How can a small protein hold on to a surface where broad tryptophan rings lie among positively charged side chains? The rings call for nonpolar cover, while the charges need water or polar partners. A largely helical site on a reverse transcriptase zinc-binding domain-containing protein from Mucoraceae poses this problem.

The target sequence: MGPPLRLPVHLRLSPASWRLFWSLDMPVKAFTPWWSLLHDRVAHHLWCHRVVPAKVPSPTCALCGLAPEDLYHFVVGCPFKTHYWRDVVSSLSLQDLLPTGMAFWTALNSLCSQDMVILDEDVLVSLGAPYSTLWKYHWRCVINTEPWISTAAMNMFRQNHNLFYSFTSISSASDQVGTLALPSINS

The starting design, a 67-residue minibinder with three helices: MEKVSEEEETKALSDLLNAFEELHDKDNPTPEDYDTIDELFDTAKELAPGNIIETYFKGIKLVLKVL

Predicted complex (target, then binder):
Amino acid sequence: MGPPLRLPVHLRLSPASWRLFWSLDMPVKAFTPWWSLLHDRVAHHLWCHRVVPAKVPSPTCALCGLAPEDLYHFVVGCPFKTHYWRDVVSSLSLQDLLPTGMAFWTALNSLCSQDMVILDEDVLVSLGAPYSTLWKYHWRCVINTEPWISTAAMNMFRQNHNLFYSFTSISSASDQVGTLALPSINS
Amino acid sequence: MEKVSEEEETKALSDLLNAFEELHDKDNPTPEDYDTIDELFDTAKELAPGNIIETYFKGIKLVLKVL
């Protein structure tokens, strides 16, 4: 089964979905890789091969060597990325909502579950660290000619997850509703 | 295919790289900042197709330093 079809960039997300994306409470380091995905600004190996075949004579994934690296392969289809997403879904306890790499692909490209239901903002925010980590580690491996090591990828994910989110403060605040100071903005 | 001057190619690539640098320096980038990068990328892709990949990777490396 091939990857799902992607709409053109200007139709990929509805205006409401774009407003949701820009409203996500994530650091810059999570936005830029995700925006790049949504806008076809990922220089995956197949694209590089098509643009400059003399300099990039093969479209084959530099990490696995098994298939052309199109965008789906870059994000999910590479065996190293498939394994990574399996570990991420376990770590985030999202197996019921996002059980597969294809579910992460759909969530990243549409902000929806595979049933095409808009995901909760908290779920979407939680995707920032694992995708940012995948993007950063991929380029580190390719640029430095280093192998993808699954334990290293997961260690980077855990570090970035902790840096992106104040999980200890948020957990304490939600346990003690009566003491939580809410923002003064109208919601 | 119309010949694009070296000056036009250089400016398109420089503008794109400068936009990545500006994004790197911001604490809270806006959708407009990303729209600017998107427009400059399309311009550079049209005017300097042979060099856009190198400039894109320079931009990625700047973003990676922030990340």
């Amino acid at each position: 089964m091939g990857p799902p079809l992607r709409l053109p960039v200007h139709l990929r997300l509805s205006p409401a979905s774009w407003r949701l994306f820009w409203s996500l409470d994530m650091p810059v380091k999570a936005f830029t890789p995700w925006w790049s995905l949504l806008h076809d600004r990922v220089a995956h190996h197949l694209w590089c091969h098509r643009v400059v075949p003399a300099k990039v004579p093969s479209p084959t994934c530099a990490l696995c060597g098994l298939a052309p690296e199109d965008l789906y392969h870059f994000v999910v289809g590479c065996p190293f990325k498939t394994h990574y997403w399996r570990d991420v879904v376990s770590s985030l306890s999202l197996q019921d909502l996002l059980p597969t790499g294809m579910a992460f692909w759909t969530a990243l490209n549409s902000l929806c579950s595979q049933d095409m239901v808009i995901l909760d903002e908290d779920v979407l925010v939680s995707l920032g660290a694992p995708y940012s980590t995948l993007w950063k580690y991929h380029w580190r491996c390719v640029i430095n000619t280093e192998p993808w090591i699954s334990t290293a990828a997961m260690n980077m994910f855990r570090q970035n997850h902790n840096l992106f989110y104040s999980f200890t403060s948020i957990s304490s605040a939600s346990d003690q509703v009566g003491t939580l100071a809410l923002p003064s903005i109208n919601s | 295919m119309e010949k694009v001057s070296e000056e036009e190619e250089t400016k398109a690539l420089s503008d794109l790289l400068n936009a990545f640098e500006e994004l790197h320096d911001k604490d809270n980038p806006t959708p407009e900042d990303y729209d600017t990068i998107d427009e400059l990328f399309d311009t550079a892709k049209e005017l300097a197709p042979g060099n856009i990949i190198e400039t894109y990777f320079k931009g990625i490396k700047l973003v990676l330093k922030v990340l």

All structures and outcomes here are computed, with no experiment to confirm them. Every mutation is in the binder, and each mutant is compared with the baseline, the best design so far.

Tyr34Phe removes a hydroxyl in helix 2, where the tyrosine lies against target Trp22, Thr32 and Trp35 and hydrogen-bonds to Thr32. The mutant is predicted to be affinity-reducing and is set aside. No reliable bound arrangement emerges, which suggests that the hydrogen bond helps position the binder.

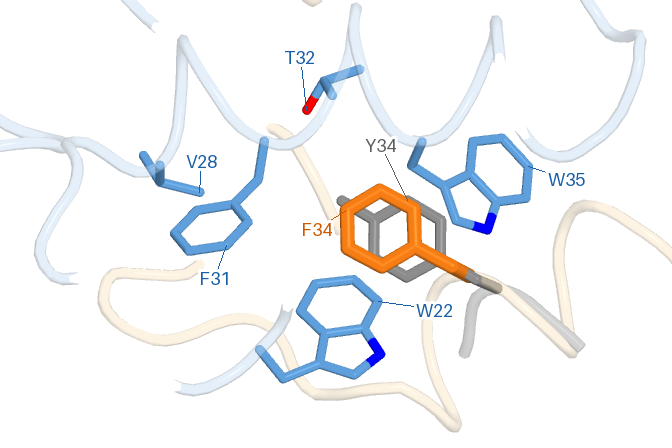
Tyr34Phe near target Trp22, Thr32 and Trp35, with the old side chain gray, the new one orange and target residues blue. Here and below, any dashes link polar atoms that lie close in one sampled model; the text counts only contacts that most of the models share.

Tyr34Leu replaces that same ring and hydroxyl with a branched side chain. Here the takeaway is that modelled binding deteriorates, so tyrosine stays. The binder's placement is again uncertain, and nonpolar bulk alone seems insufficient.

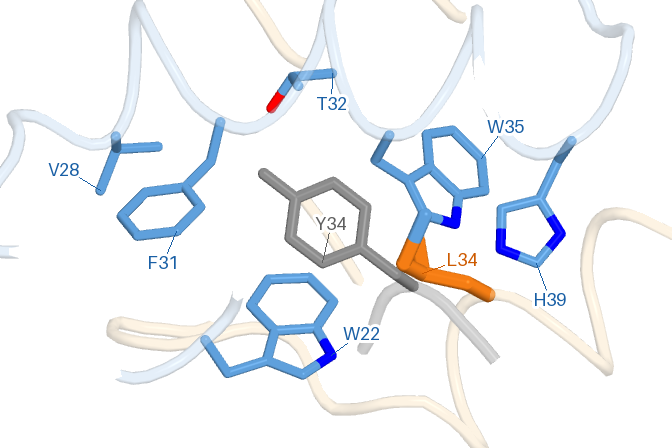
Tyr34Leu near target Trp22, Thr32 and Trp35.

Leu64Phe enlarges a helix 3 residue that touches target Trp135, Lys136 and Trp139. It yields a binder expected to grip less firmly, and is dropped. Without a dependable model of the complex, crowding by the ring is only a guess.

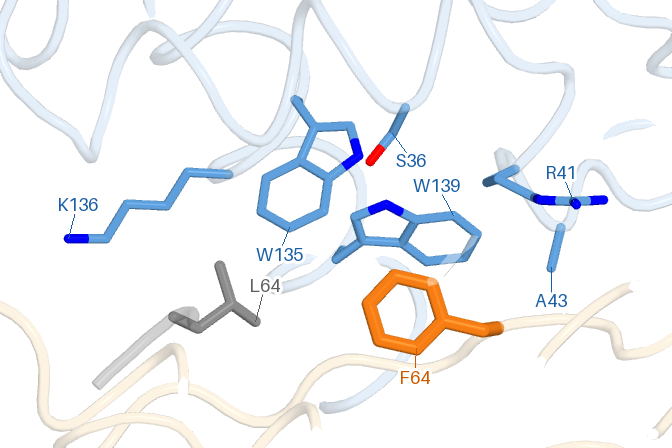
Leu64Phe laid onto the earlier design's pose, near target Trp135, Lys136 and Trp139.

Pro31Lys, Ile53Leu and Leu64Asn come together. Pro31 in helix 2 touches target Trp22, Ile53 in helix 3 meets target Trp47, Cys48 and Val52, and Leu64 sits as before. The combination seems to help predicted binding and becomes the baseline. Lys31 keeps the Trp22 contact, Leu53 keeps Cys48 and Val52, and Asn64 rests against target Lys136 with a hydrogen bond involving the backbone. That bond may contribute, but this mutant cannot apportion credit.

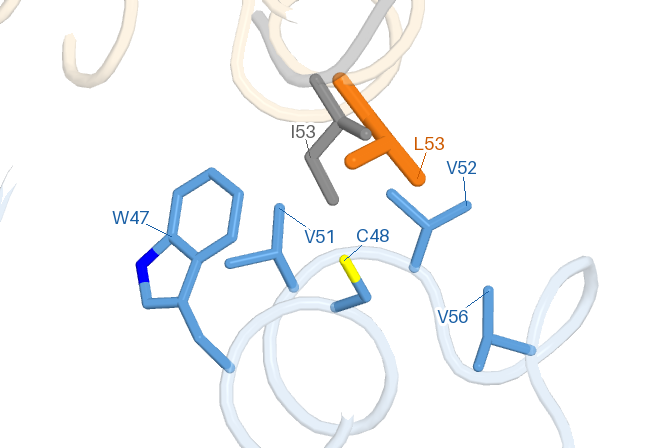
Ile53Leu near target Trp47, Cys48 and Val52.

Lys45Glu reverses a charge in helix 2, where the lysine only grazes target Trp47. In short, binding is predicted to be better, and the mutation is kept. Glu45 forms a salt bridge with target Arg41, so the gain probably comes from placing an opposite charge near the arginine.

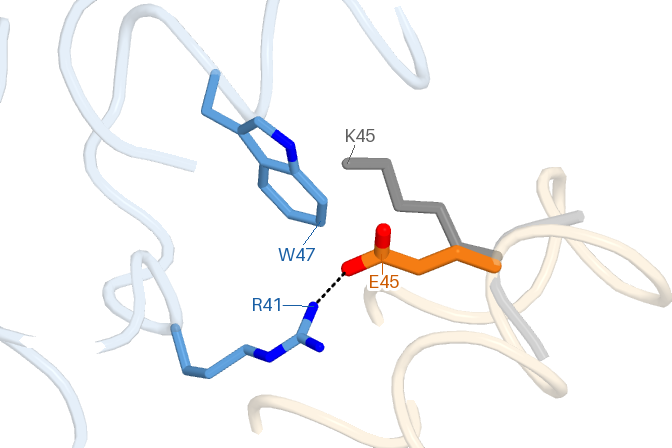
Lys45Glu near target Arg41 and Trp47.

Glu22Ala trims a helix 1 residue that has no lasting contact with the target. Its computed classification is affinity-neutral, and the baseline stands. Alanine makes no stable contact either. Binder Val66 loses a backbone hydrogen bond to target Lys29, and binder Leu67 its packing against target Lys136, at no evident cost.

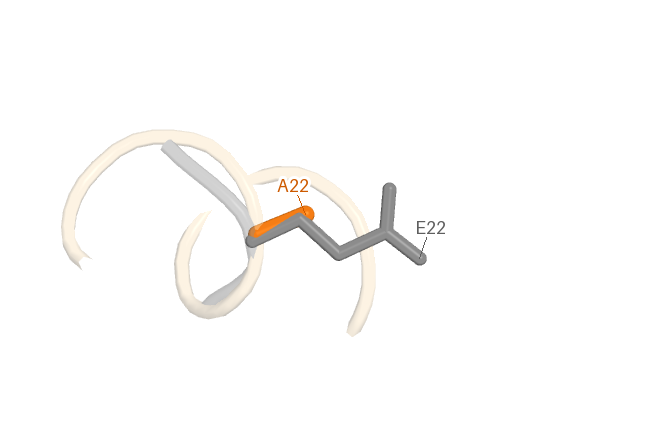
Glu22Ala, with no target residue close enough to draw.

Gly50Arg and Phe57Asn alter a loop glycine that brushes target Val52 and Lys55, and a helix 3 ring resting on target Cys48 and Trp139. The takeaway is that predicted binding deteriorates, and neither is kept. Arg50 only skims Lys55, while Asn57 has no stable partner. Lost aromatic packing is a plausible cause, though arginine near a lysine could also hurt.

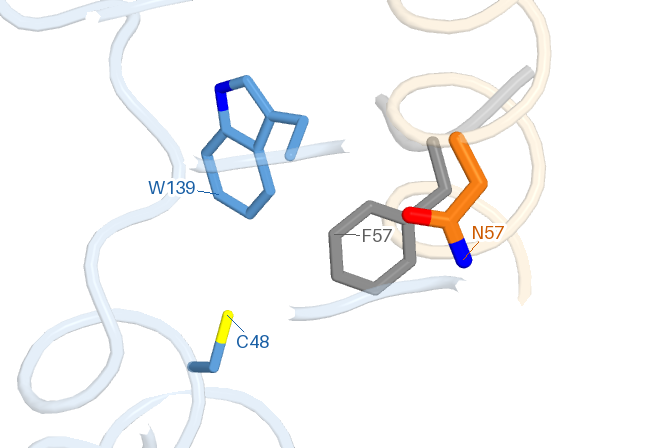
Phe57Asn near target Cys48 and Trp139.

Lys31Pro restores the original residue where lysine now touches target Trp22. The resulting binder is modelled to hold less firmly, so lysine stays. Proline still meets Trp22, but binder Phe41 loses target Trp35, while binder Gly50 gains a backbone hydrogen bond to target Lys55. This reversal isolates a benefit of Lys31, perhaps because proline constrains how helix 2 settles.

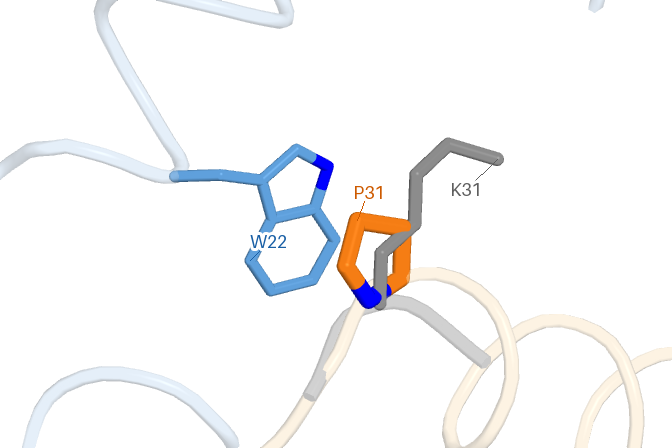
Lys31Pro beside target Trp22.

Phe20Ile and Leu23Ile reshape helix 1, where Phe20 grazes target Thr32 and Leu23 leans on target Val28. The pair seems to help predicted binding greatly and joins the baseline. Both positions now touch the target less, yet binder Val63 gains contact with target Thr32, and binder Asn64 with target Trp135. The benefit may be indirect, through repacking of the binder's helices, and cannot be assigned to either mutation.

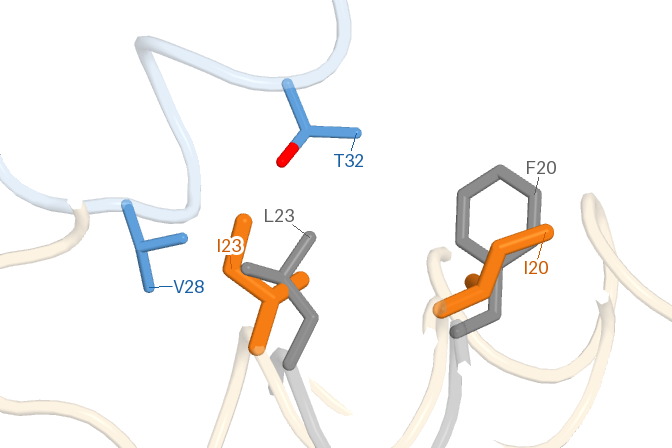
Leu23Ile and Phe20Ile near target Val28 and Thr32.

Asp25Glu, Lys31Arg and Ile37Arg change a helix 1 residue without a stable target partner and two helix 2 residues touching target Trp22 and Trp35, respectively. The short version is that much worse binding is expected, and all are discarded. No trustworthy complex is available to explain why, although putting a charge in Ile37's nonpolar place is a reasonable suspect.

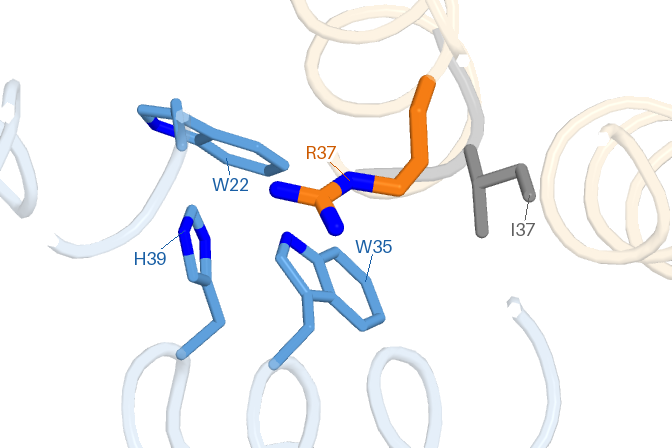
Ile37Arg laid onto the earlier design's pose, near target Trp22, Trp35 and His39.

Lys31Pro, Phe57Leu and Asn64Phe replace the lysine on target Trp22, the ring on target Cys48 and Trp139, and the asparagine on target Trp135 and Lys136. Prediction classes this mutant as strongly affinity-reducing, and it is dropped. Pro31 keeps Trp22, Leu57 meets target Trp139 and Ile143, and Phe64 retains only Lys136. Elsewhere, packing against target Phe31, Thr32 and Trp35 is reduced. Proline at 31 and phenylalanine at 64 have each fared poorly alone, so Leu57 need not be responsible.

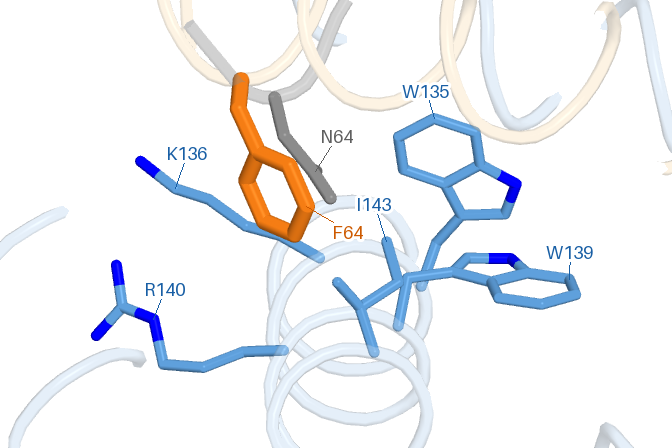
Asn64Phe near target Trp135, Lys136 and Trp139.

Glu45Phe swaps the acid paired with target Arg41 for an aromatic ring. Modelled binding deteriorates sharply, so glutamate remains. Phe45 lies against target Trp47 and Val51, but the salt bridge is gone, and binder Tyr56 and Phe57 lose target Trp47 and Cys48, respectively. The new packing apparently cannot repay these losses.

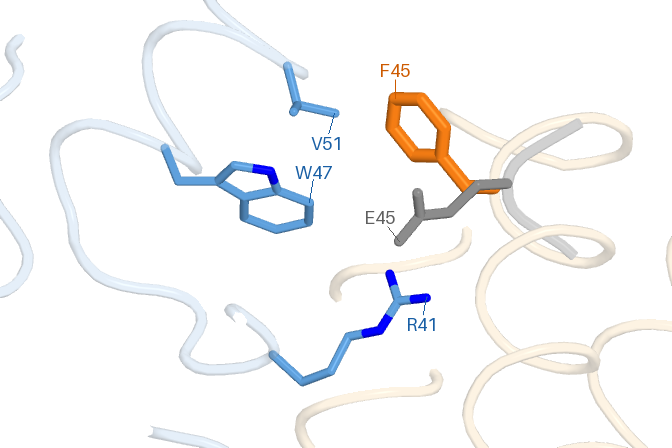
Glu45Phe near target Arg41, Trp47 and Val51.

Lys26Arg, Asp27Asn and Ile37Phe alter a loop lysine brushing target Val28, a loop aspartate with no regular target contact, and the isoleucine on target Trp35. They yield a binder predicted to grip far less firmly, and are not retained. The loop contacts change little, while Phe37 reaches target Arg41 as well as Trp35. Binder His24 trades target Val28 and Thr32 for Trp135. The larger ring may disturb the fit, though the loop mutations could share the blame.

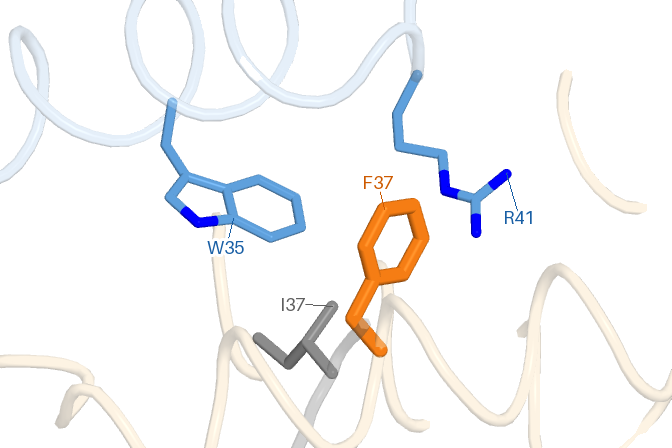
Ile37Phe near target Trp35 and Arg41.

Ile23Asp and Asn64Tyr replace the isoleucine skimming target Val28 and the asparagine against target Trp135 and Lys136. Together they seem to hurt computed binding badly, and the baseline stands. The binder cannot be placed with confidence. Another ring at 64 fits the earlier pattern, but a charge at 23 might also disrupt helix packing.

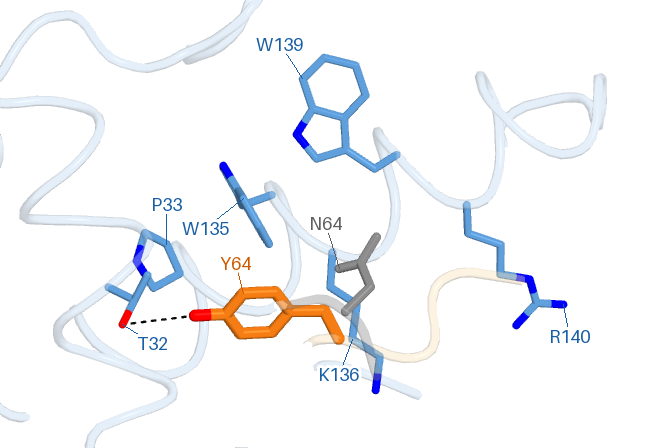
Asn64Tyr near target Trp135, Lys136 and Trp139.

Gly59Ala adds a methyl group in helix 3, at a position lacking steady contact with the target. In short, better binding is expected, and this becomes the baseline. Alanine finds no target partner itself, but binder Ile52 gains target Trp47 and Val51, and binder Leu67 shifts its backbone hydrogen bond from target Lys136 to Lys29. Alanine favors helices more than glycine does, so it may steady this binding helix.

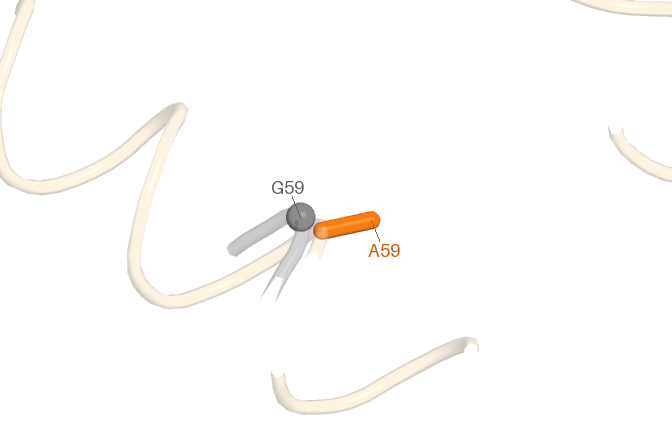
Gly59Ala, with no target residue close enough to draw.

Ile23Val shortens the helix 1 side chain that lightly touches target Val28. The mutant is classed as affinity-neutral in prediction, and isoleucine stays. Valine makes the same glancing contact, suggesting that the extra carbon matters little.

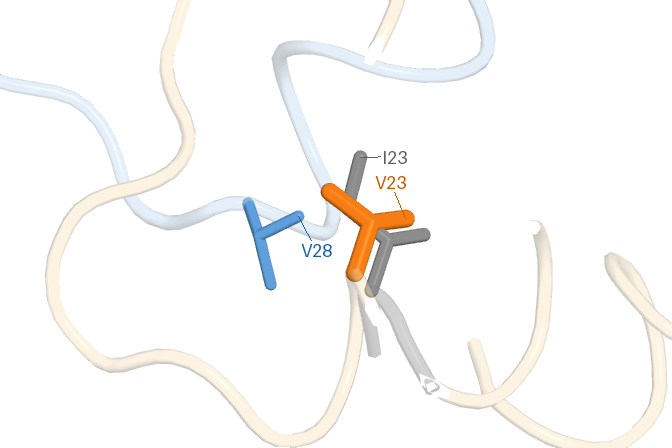
Ile23Val beside target Val28.

Tyr56Ser removes a helix 3 ring that lies against target Arg41, Ala43 and Trp47, along with the tyrosine's hydrogen bond to Arg41. The takeaway is weaker predicted binding, so tyrosine is retained. Serine touches only Trp47, and binder Leu67 loses its bond to target Lys29. Serine is probably too short to span this patch.

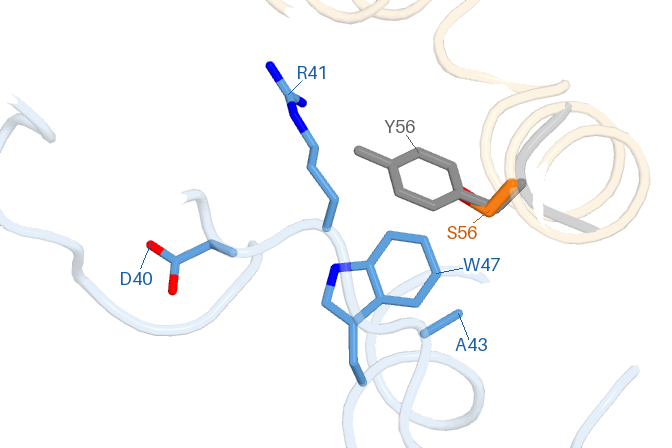
Tyr56Ser near target Arg41, Ala43 and Trp47.

The best design overall carries Phe20Ile, Leu23Ile, Pro31Lys, Lys45Glu, Ile53Leu, Gly59Ala and Leu64Asn. It is predicted to bind far better than the starting design, with a confidently modelled interface.

Its sequence: MEKVSEEEETKALSDLLNAIEEIHDKDNPTKEDYDTIDELFDTAEELAPGNILETYFKAIKLVNKVL

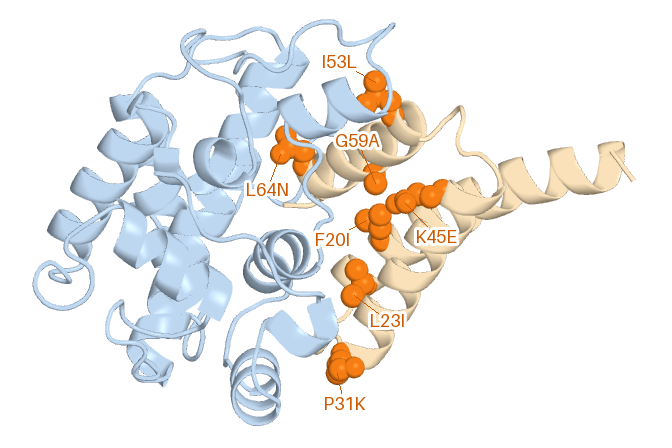
The final complex, with the target pale blue, the binder pale orange and side chains that differ from the start as orange spheres.

The predictions favor a binder that covers the target's tryptophans and surrounds its Arg41 with acids. On binder helix 2, that means Tyr34 with its hydroxyl for target Thr32, nonpolar Ile37 and Phe41 against target Trp35, and lysine at 31. Binder Asp38, Asp42 and Glu45 supply the salt bridges.

On binder helix 3, aliphatic Ile52 and Leu53 and aromatic Tyr56 cover the patch around target Trp47, while binder Phe57, Ile60, Val63, compact Asn64 and Leu67 cover target Trp135 and Trp139. In support, the models favor isoleucine at binder position 20 paired with isoleucine or valine at 23, and alanine at 59.

They disfavor phenylalanine or leucine at binder position 34, serine at 56, proline at 31, loss of the acid at 45 and aromatic bulk at 64. Enlarging Ile37 or replacing Phe57 also looks risky, although that evidence comes only from combined mutations.